# Substitutions in a minibinder against a phage protein

The target is a phage protein, or possibly one domain of it: MTNTIDIVYIGDKPVKRDTVTNSRLLFPQHEAVPVEKAIALQLLEYPTVWRRAEDLPAILQARKDAEDAARRAAEQQAAEEAARRAEADMRAGDIDLGKMTSVQLRTLVESEDLGITQAPQEKVDEFRRRVRDALRAKLGNA

The starting design is an 86-residue minibinder: SKAARRLARKLIRKLKGIKSPKQKKRVRKLARFLEKNGLDLDELDEDQVDAIASSIREIFSWYDEDEELYGSDYAEAAQQIIKRLA

Predicted complex (target, then binder):
């Protein structure tokens, strides 16, 4: 029969006082503290703050996984938004290539000395994108 | 939120001893954490607001006046208050 439960503080403070029963106990972050059972059961009613010490490894792993997933989701969303903007955006510097004909694109390639030509099977939209990318690279707007 | 700001104003008026900007900030932040922890701030009656104020007075007395309170402190305080209302 045990009269103590090992309790851990899982909040964001370096040291947490027992602010539930005011027992003067101190809980350094993520360190197990043996706590009298009656007090421990009251602390455990607040599982965002105190948990059983045996549960700590699983809690920390779940937090890390959730943080990693949130970061990956935010990065994926940002990449998708950037890709959509980049694909739809036909500007290079102050030049909007979006409405240019093949003739205008070839003239721009020559006048800017971009060193590319339209391939035999290349559609105008494909060539426009290559001209955009080449001009952006020349201007430093990649 | 608007509801949390309204509650915080009511609580500050009811808590006669809260005069410093820091103490007022604690009350405002706690109101946001009450909402975050599931309390429907728009459904509170006057008796419940009075109970919340009384709980705040007691709970904040357990912290030193100049002590920095972290998000987990506010979450704990909010959960204690919600439990007392139940």
């Amino acid at each position: 029969m045990t009269n103590t439960i090992d309790i851990v503080y899982i909040g964001d403070k370096p040291v947490k006082r027992d602010t539930v029963t005011n027992s003067r106990l101190l809980f350094p972050q993520h360190e197990a503290v043996p706590v009298e059972k009656a007090i421990a059961l009251q602390l455990l009613e607040y599982p965002t703050v105190w948990r059983r010490a045996e549960d700590l490894p699983a809690i920390l792993q779940a937090r890390k996984d959730a943080e990693d997933a949130a970061r990956r989701a935010a990065e994926q969303q940002a990449a998708e938004e950037a890709a959509r903007r980049a694909e739809a955006d036909m500007r290079a510097g102050d030049i909007d290539l979006g409405k240019m004909t093949s003739v205008q694109l070839r003239t721009l390639v020559e006048s800017e000395d971009l060193g590319i030509t339209q391939a035999p099977q290349e559609k105008v939209d494909e060539f426009r994108r290559r001209v955009r990318d080449a001009l952006r690279a020349k201007l430093g707007n990649a | 939120s608007k509801a949390a700001r309204r509650l915080a104003r009511k609580l500050i008026r009811k808590l006669k001893g809260i005069k410093s900007p820091k103490q007022k900030k604690r009350v405002r932040k706690l109101a946001r954490f009450l909402e975050k922890n599931g309390l429907d701030l728009d459904e509170l009656d006057e008796d419940q607001v009075d109970a919340i104020a009384s709980s705040i007075r007691e709970i904040f007395s357990w912290y030193d006046e100049d002590e920095e309170l972290y998000g987990s402190d506010y979450a704990e305080a909010a959960q204690q208050i919600i439990k007392r209302l139940a």

The site on the target has a basic patch formed by Lys13, Lys16 and Arg17, with hydrogen-bonding partners at Tyr9, Asp12 and Thr19. Val20, Tyr46 and Trp50 offer packing surfaces, and Glu45 adds a negative charge. The binder meets this site with helix 3, helix 4 and the loop between them.

All structures and binding outcomes here are computational estimates, and none has been measured. Each round alters the template, meaning the best design so far, and is judged against it.

## Round 1: Glu67 to Lys

Changing Glu67 to Lys is predicted to impair binding. This loop glutamate forms salt bridges with the target's Lys13 and Arg17, whereas the variant cannot be placed reliably. Reversing the charge probably turns attraction into repulsion.

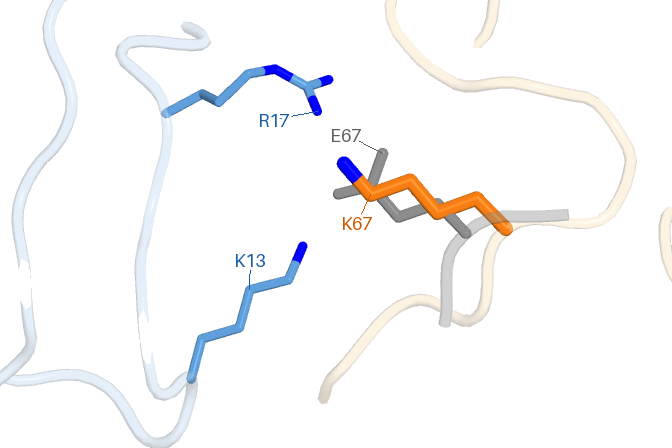
Glu67 to Lys is overlaid on the template's pose near target Lys13 and Arg17, with the old side chain gray, the new one orange and target residues blue. Dashes in these pictures mark polar contacts in a single prediction; the discussion ignores those that don't recur across predictions.

## Round 2: Leu34 to Ile

Leu34 to Ile leaves the prediction essentially level, so leucine stays. Neither isomer makes a lasting contact with the target from this position in helix 2.

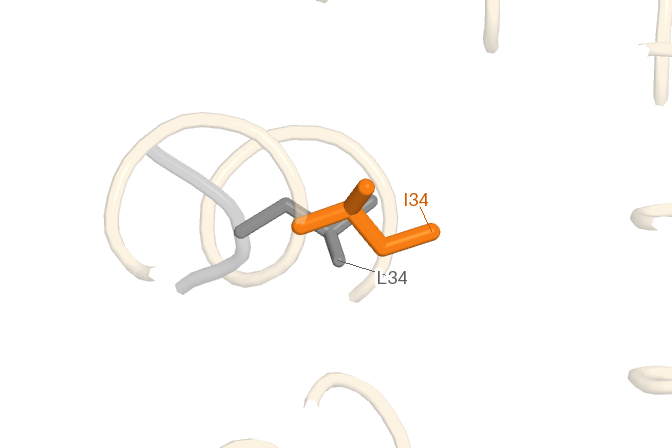
Leu34 to Ile, with no target residue near enough to draw.

## Round 3: Ser72 to Thr and Glu76 to Asp

Ser72 to Thr with Glu76 to Asp comes out behind in the prediction. In helix 4, Ser72 hydrogen-bonds to the target's Tyr9 and Asp12, while Glu76 pairs with its Lys16 and bonds to Thr19. The variant's pose is uncertain. An added methyl group may crowd the first site, or a shorter acid may fall short of the second.

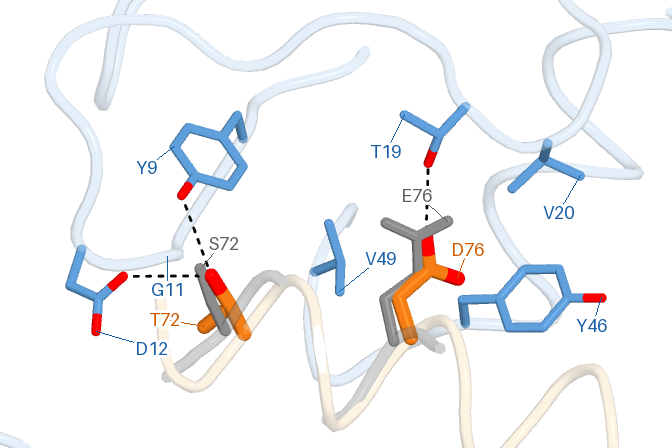
Ser72 to Thr and Glu76 to Asp among target residues including Tyr9, Asp12 and Thr19.

## Round 4: Gln80 to Ile

Gln80 to Ile is inferior by the score. From helix 4, glutamine hydrogen-bonds to the backbone of target Thr19 and rests against Tyr46. Isoleucine's side chain cannot make that bond, which may explain why no dependable pose emerges.

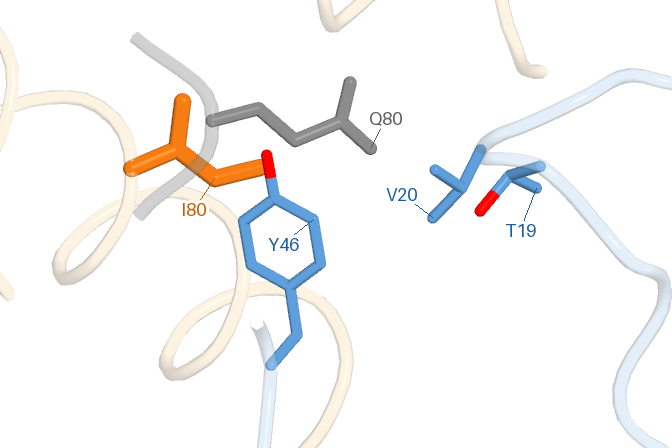
Gln80 to Ile beside target Thr19, Val20 and Tyr46.

## Round 5: Glu67 to Trp and Gln79 to Tyr

Together, Glu67 to Trp and Gln79 to Tyr are predicted to destabilize the complex. Tryptophan cannot supply the glutamate's salt bridges, and tyrosine replaces a helix 4 amide that lies against target Tyr46 and bonds to Thr48. With the new contacts unresolved, either change could be responsible.

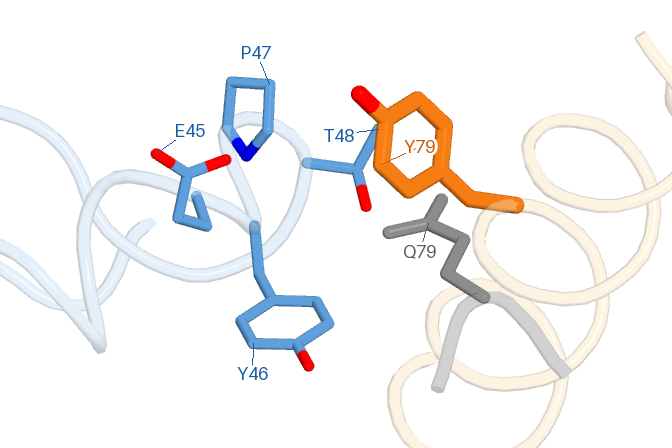
Gln79 to Tyr near target Glu45, Tyr46, Pro47 and Thr48.

## Round 6: Ser72 to Asn and Gln80 to Tyr

The prediction puts Ser72 to Asn with Gln80 to Tyr behind the template, which is still the starting design. The variant has no convincing placement. Its larger side chains may disrupt the serine's hydrogen bonds to target Tyr9 and Asp12, the glutamine's bond to Thr19, or both.

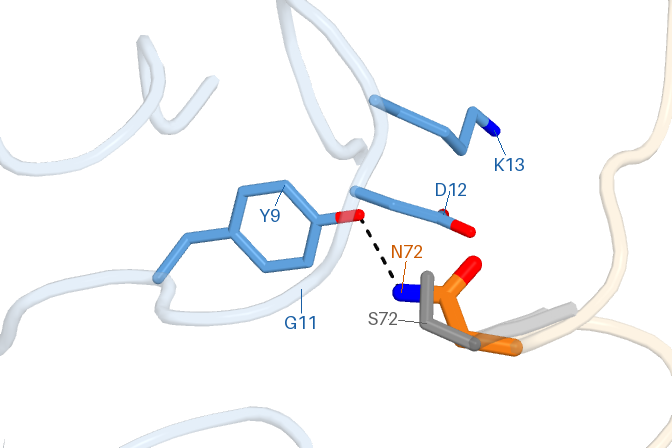
Ser72 to Asn beside target Tyr9, Gly11, Asp12 and Lys13.

## Round 7: Trp62 to Phe and Gly71 to Pro

Trp62 to Phe with Gly71 to Pro is predicted to improve binding, and both enter the template. In helix 3, phenylalanine keeps the backbone hydrogen bond to target Arg17 and the contact with Thr19, but loses Val20. Proline only grazes target Asp12, to which the backbones of binder residues 71 and 72 previously bonded.

These losses do not explain the gain. Proline may stiffen the start of helix 4, but neither substitution is tested alone.

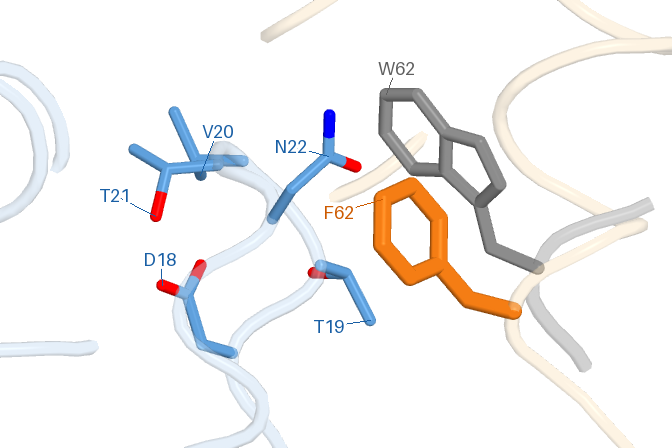
Trp62 to Phe beside the target stretch from Asp18 to Asn22.

## Round 8: Lys10 to Arg and Ile81 to Val

With Lys10 to Arg and Ile81 to Val, the design comes out far ahead in the prediction and becomes the template. Neither position, in helices 1 and 4 respectively, steadily touches the target before or after. Binder Ser72 gains a hydrogen bond to the backbone of target Asp12, suggesting an indirect adjustment, although the size of the improvement remains unexplained.

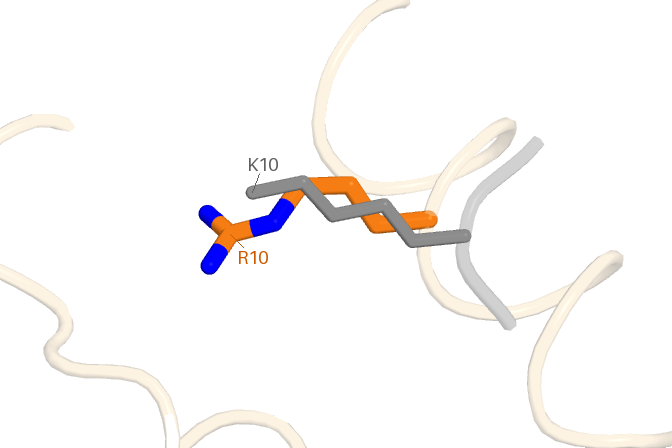
Lys10 to Arg, with no target residue within drawing range.

## Round 9: Pro71 to Lys and Gln80 to Phe

Pro71 to Lys with Gln80 to Phe is far inferior by the score. The variant lacks a trustworthy pose. Phenylalanine removes the amide that bonds to target Thr19, and lysine removes proline's backbone restraint near target Asp12; either loss could matter.

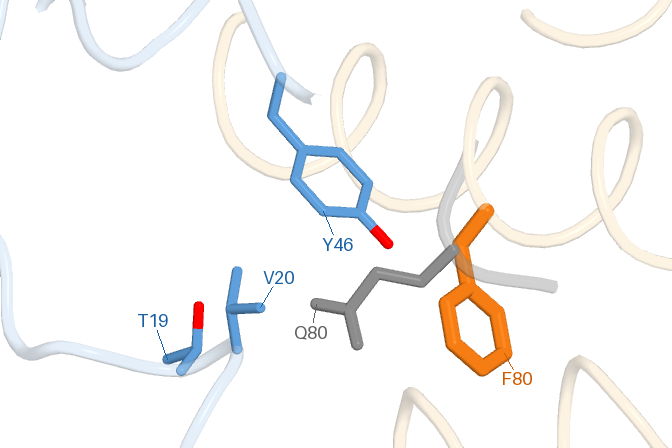
Gln80 to Phe near target Thr19, Val20 and Tyr46.

## Round 10: Asp73 to Asn and Gln79 to Val

Combining Asp73 to Asn with Gln79 to Val is predicted to impair binding severely. Asp73, in helix 4, forms salt bridges with target Lys13 and Lys16, which a neutral amide cannot replace. Valine may also suit the helix and target Tyr46 less well, though the variant's contacts are uncertain.

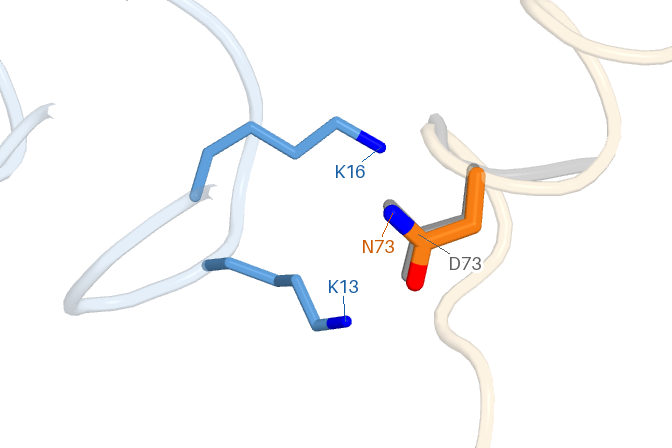
Asp73 to Asn, overlaid on the template's pose, with target Lys13 and Lys16.

## Round 11: Asp64 to Lys and Lys83 to Leu

A large predicted destabilization follows Asp64 to Lys with Lys83 to Leu. Loop position 64 only brushes target Arg17 with either side chain. In helix 4, position 83 trades a salt bridge with target Glu45 for packing against Tyr46. The lost ion pair is a plausible cause, as is the new positive charge near Arg17.

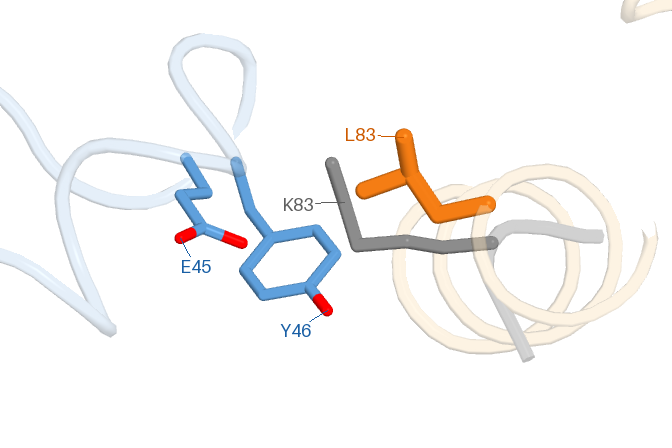
Lys83 to Leu beside target Glu45 and Tyr46.

## Round 12: Gln79 to His

On its own, Gln79 to His comes out far behind in the prediction. Histidine still lies against target Tyr46, but binder Phe62 loses its contact with target Asn22, and Ser72 its bond to the backbone of target Asp12. The ring may shift how the whole binder sits, so preserving a local contact need not preserve the interface.

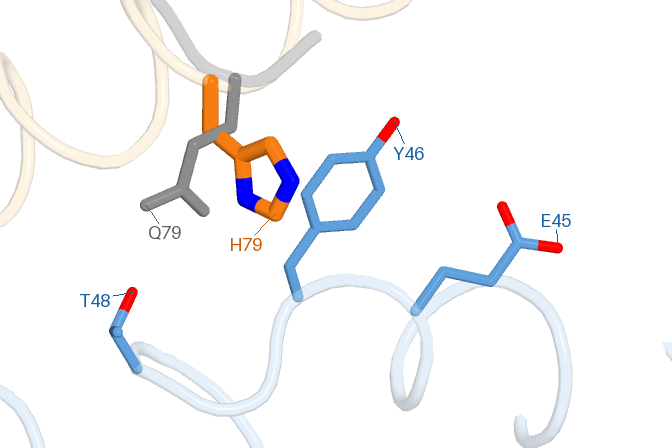
Gln79 to His near target Glu45, Tyr46 and Thr48.

## Round 13: Leu7 to Phe and Phe62 to Ala

Leu7 to Phe with Phe62 to Ala is predicted to destabilize the complex greatly. Position 7, in helix 1, has no steady target contact in either form. Ala62 retains target Arg17 and Thr19 but loses Asn22, while binder Gln80 loses its bond to target Thr19 and its packing against Val20. The missing ring may loosen this region, or extra bulk at position 7 may disturb the fold.

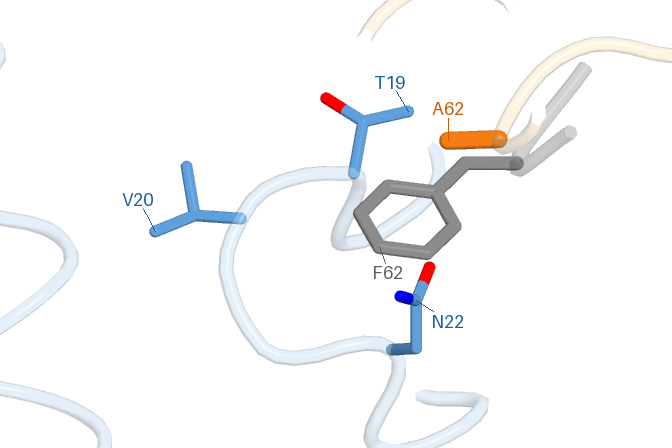
Phe62 to Ala beside target Thr19, Val20 and Asn22.

## Round 14: Ser72 to Arg

By the score, Ser72 to Arg is far inferior, and no reliable binding mode appears. Arginine is probably too large for the space where serine bonds to target Tyr9 and Asp12, even though its charge complements the aspartate.

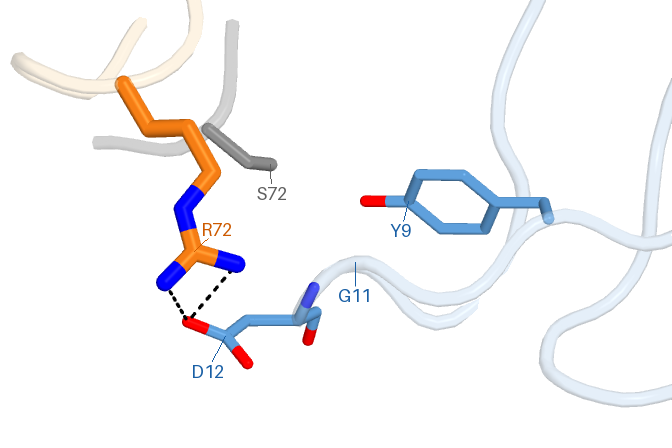
Ser72 to Arg near target Tyr9, Gly11 and Asp12.

## Round 15: Asp73 to Thr and Gln79 to Ile

Asp73 to Thr with Gln79 to Ile falls far behind in the prediction, leaving the round 8 template in place. The variant cannot be positioned with confidence. Threonine lacks the charge that pairs with target Lys13 and Lys16, and both new residues are β-branched, which may weaken helix 4.

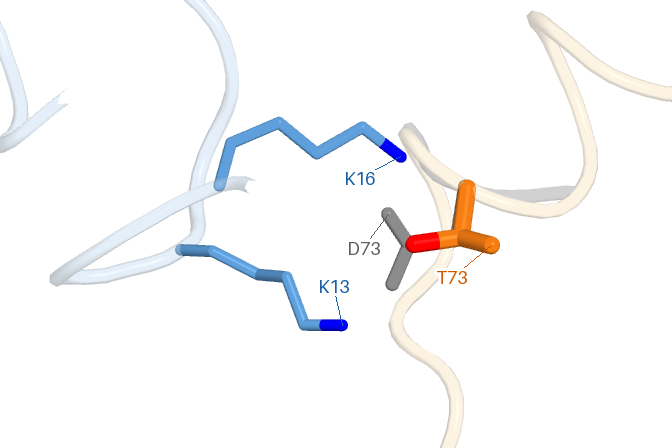
Asp73 to Thr, overlaid on the template's pose, with target Lys13 and Lys16.

## Round 16: Ala75 to Glu

Ala75 to Glu is predicted to stabilize the complex and is kept. Alanine makes no steady contact from this helix 4 position, whereas glutamate just reaches target Thr48. Its neighbor Glu76 now packs against target Val20 and exchanges packing with Trp50 for a hydrogen bond. The benefit may therefore come through repositioning Glu76.

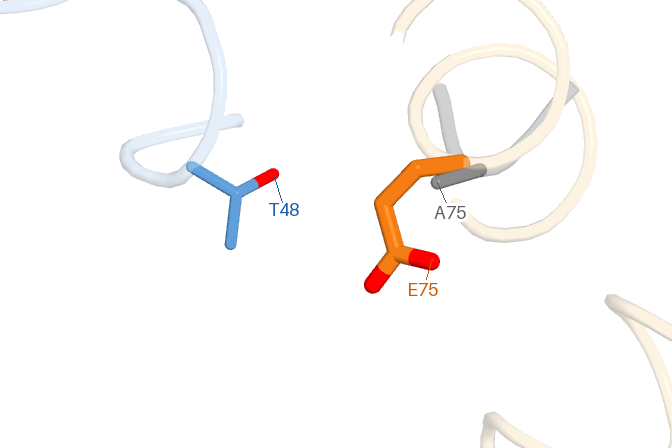
Ala75 to Glu beside target Thr48.

## The resulting design

The best design carries Lys10 to Arg, Trp62 to Phe, Gly71 to Pro, Ala75 to Glu and Ile81 to Val. It comes out far ahead of the start in the prediction, with a confidently modelled interface.

Its sequence is: SKAARRLARRLIRKLKGIKSPKQKKRVRKLARFLEKNGLDLDELDEDQVDAIASSIREIFSFYDEDEELYPSDYEEAAQQVIKRLA

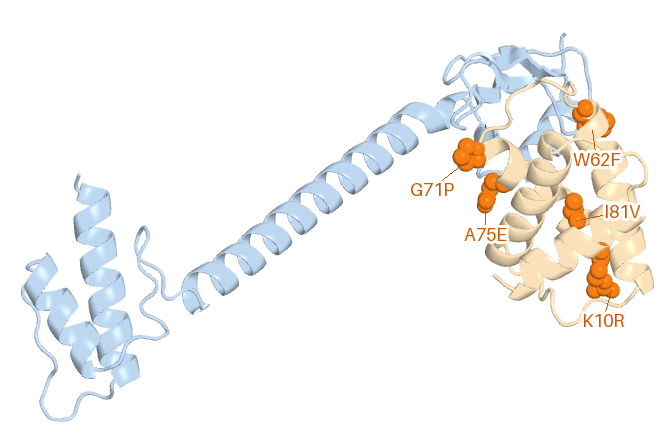
The final complex, with the target pale blue, the binder pale orange and the substituted side chains as orange spheres.

## What this target wants from a binder

The predictions favor acids at binder positions 67, 73 and 76, facing the target's Lys13, Lys16 and Arg17, and lysine at 83, facing its Glu45. They also favor a small hydroxyl side chain at 72 for target Tyr9 and Asp12, and glutamines at 79 and 80 that combine hydrogen bonding with packing against target Tyr46. Aromatic residues at 62, 63 and 70 cover the target's loops, although the last two go untested.

The predicted gains leave the charged and polar anchors intact and come from changes beside them or away from the interface; only Glu75 earns individual credit. The predictions discourage reversing the charge at 67, enlarging Ser72, and replacing either glutamine with a ring or a branched hydrocarbon. Paired substitutions also argue, less directly, against neutralizing Asp73 or Lys83, shortening Glu76 and reducing position 62 to alanine.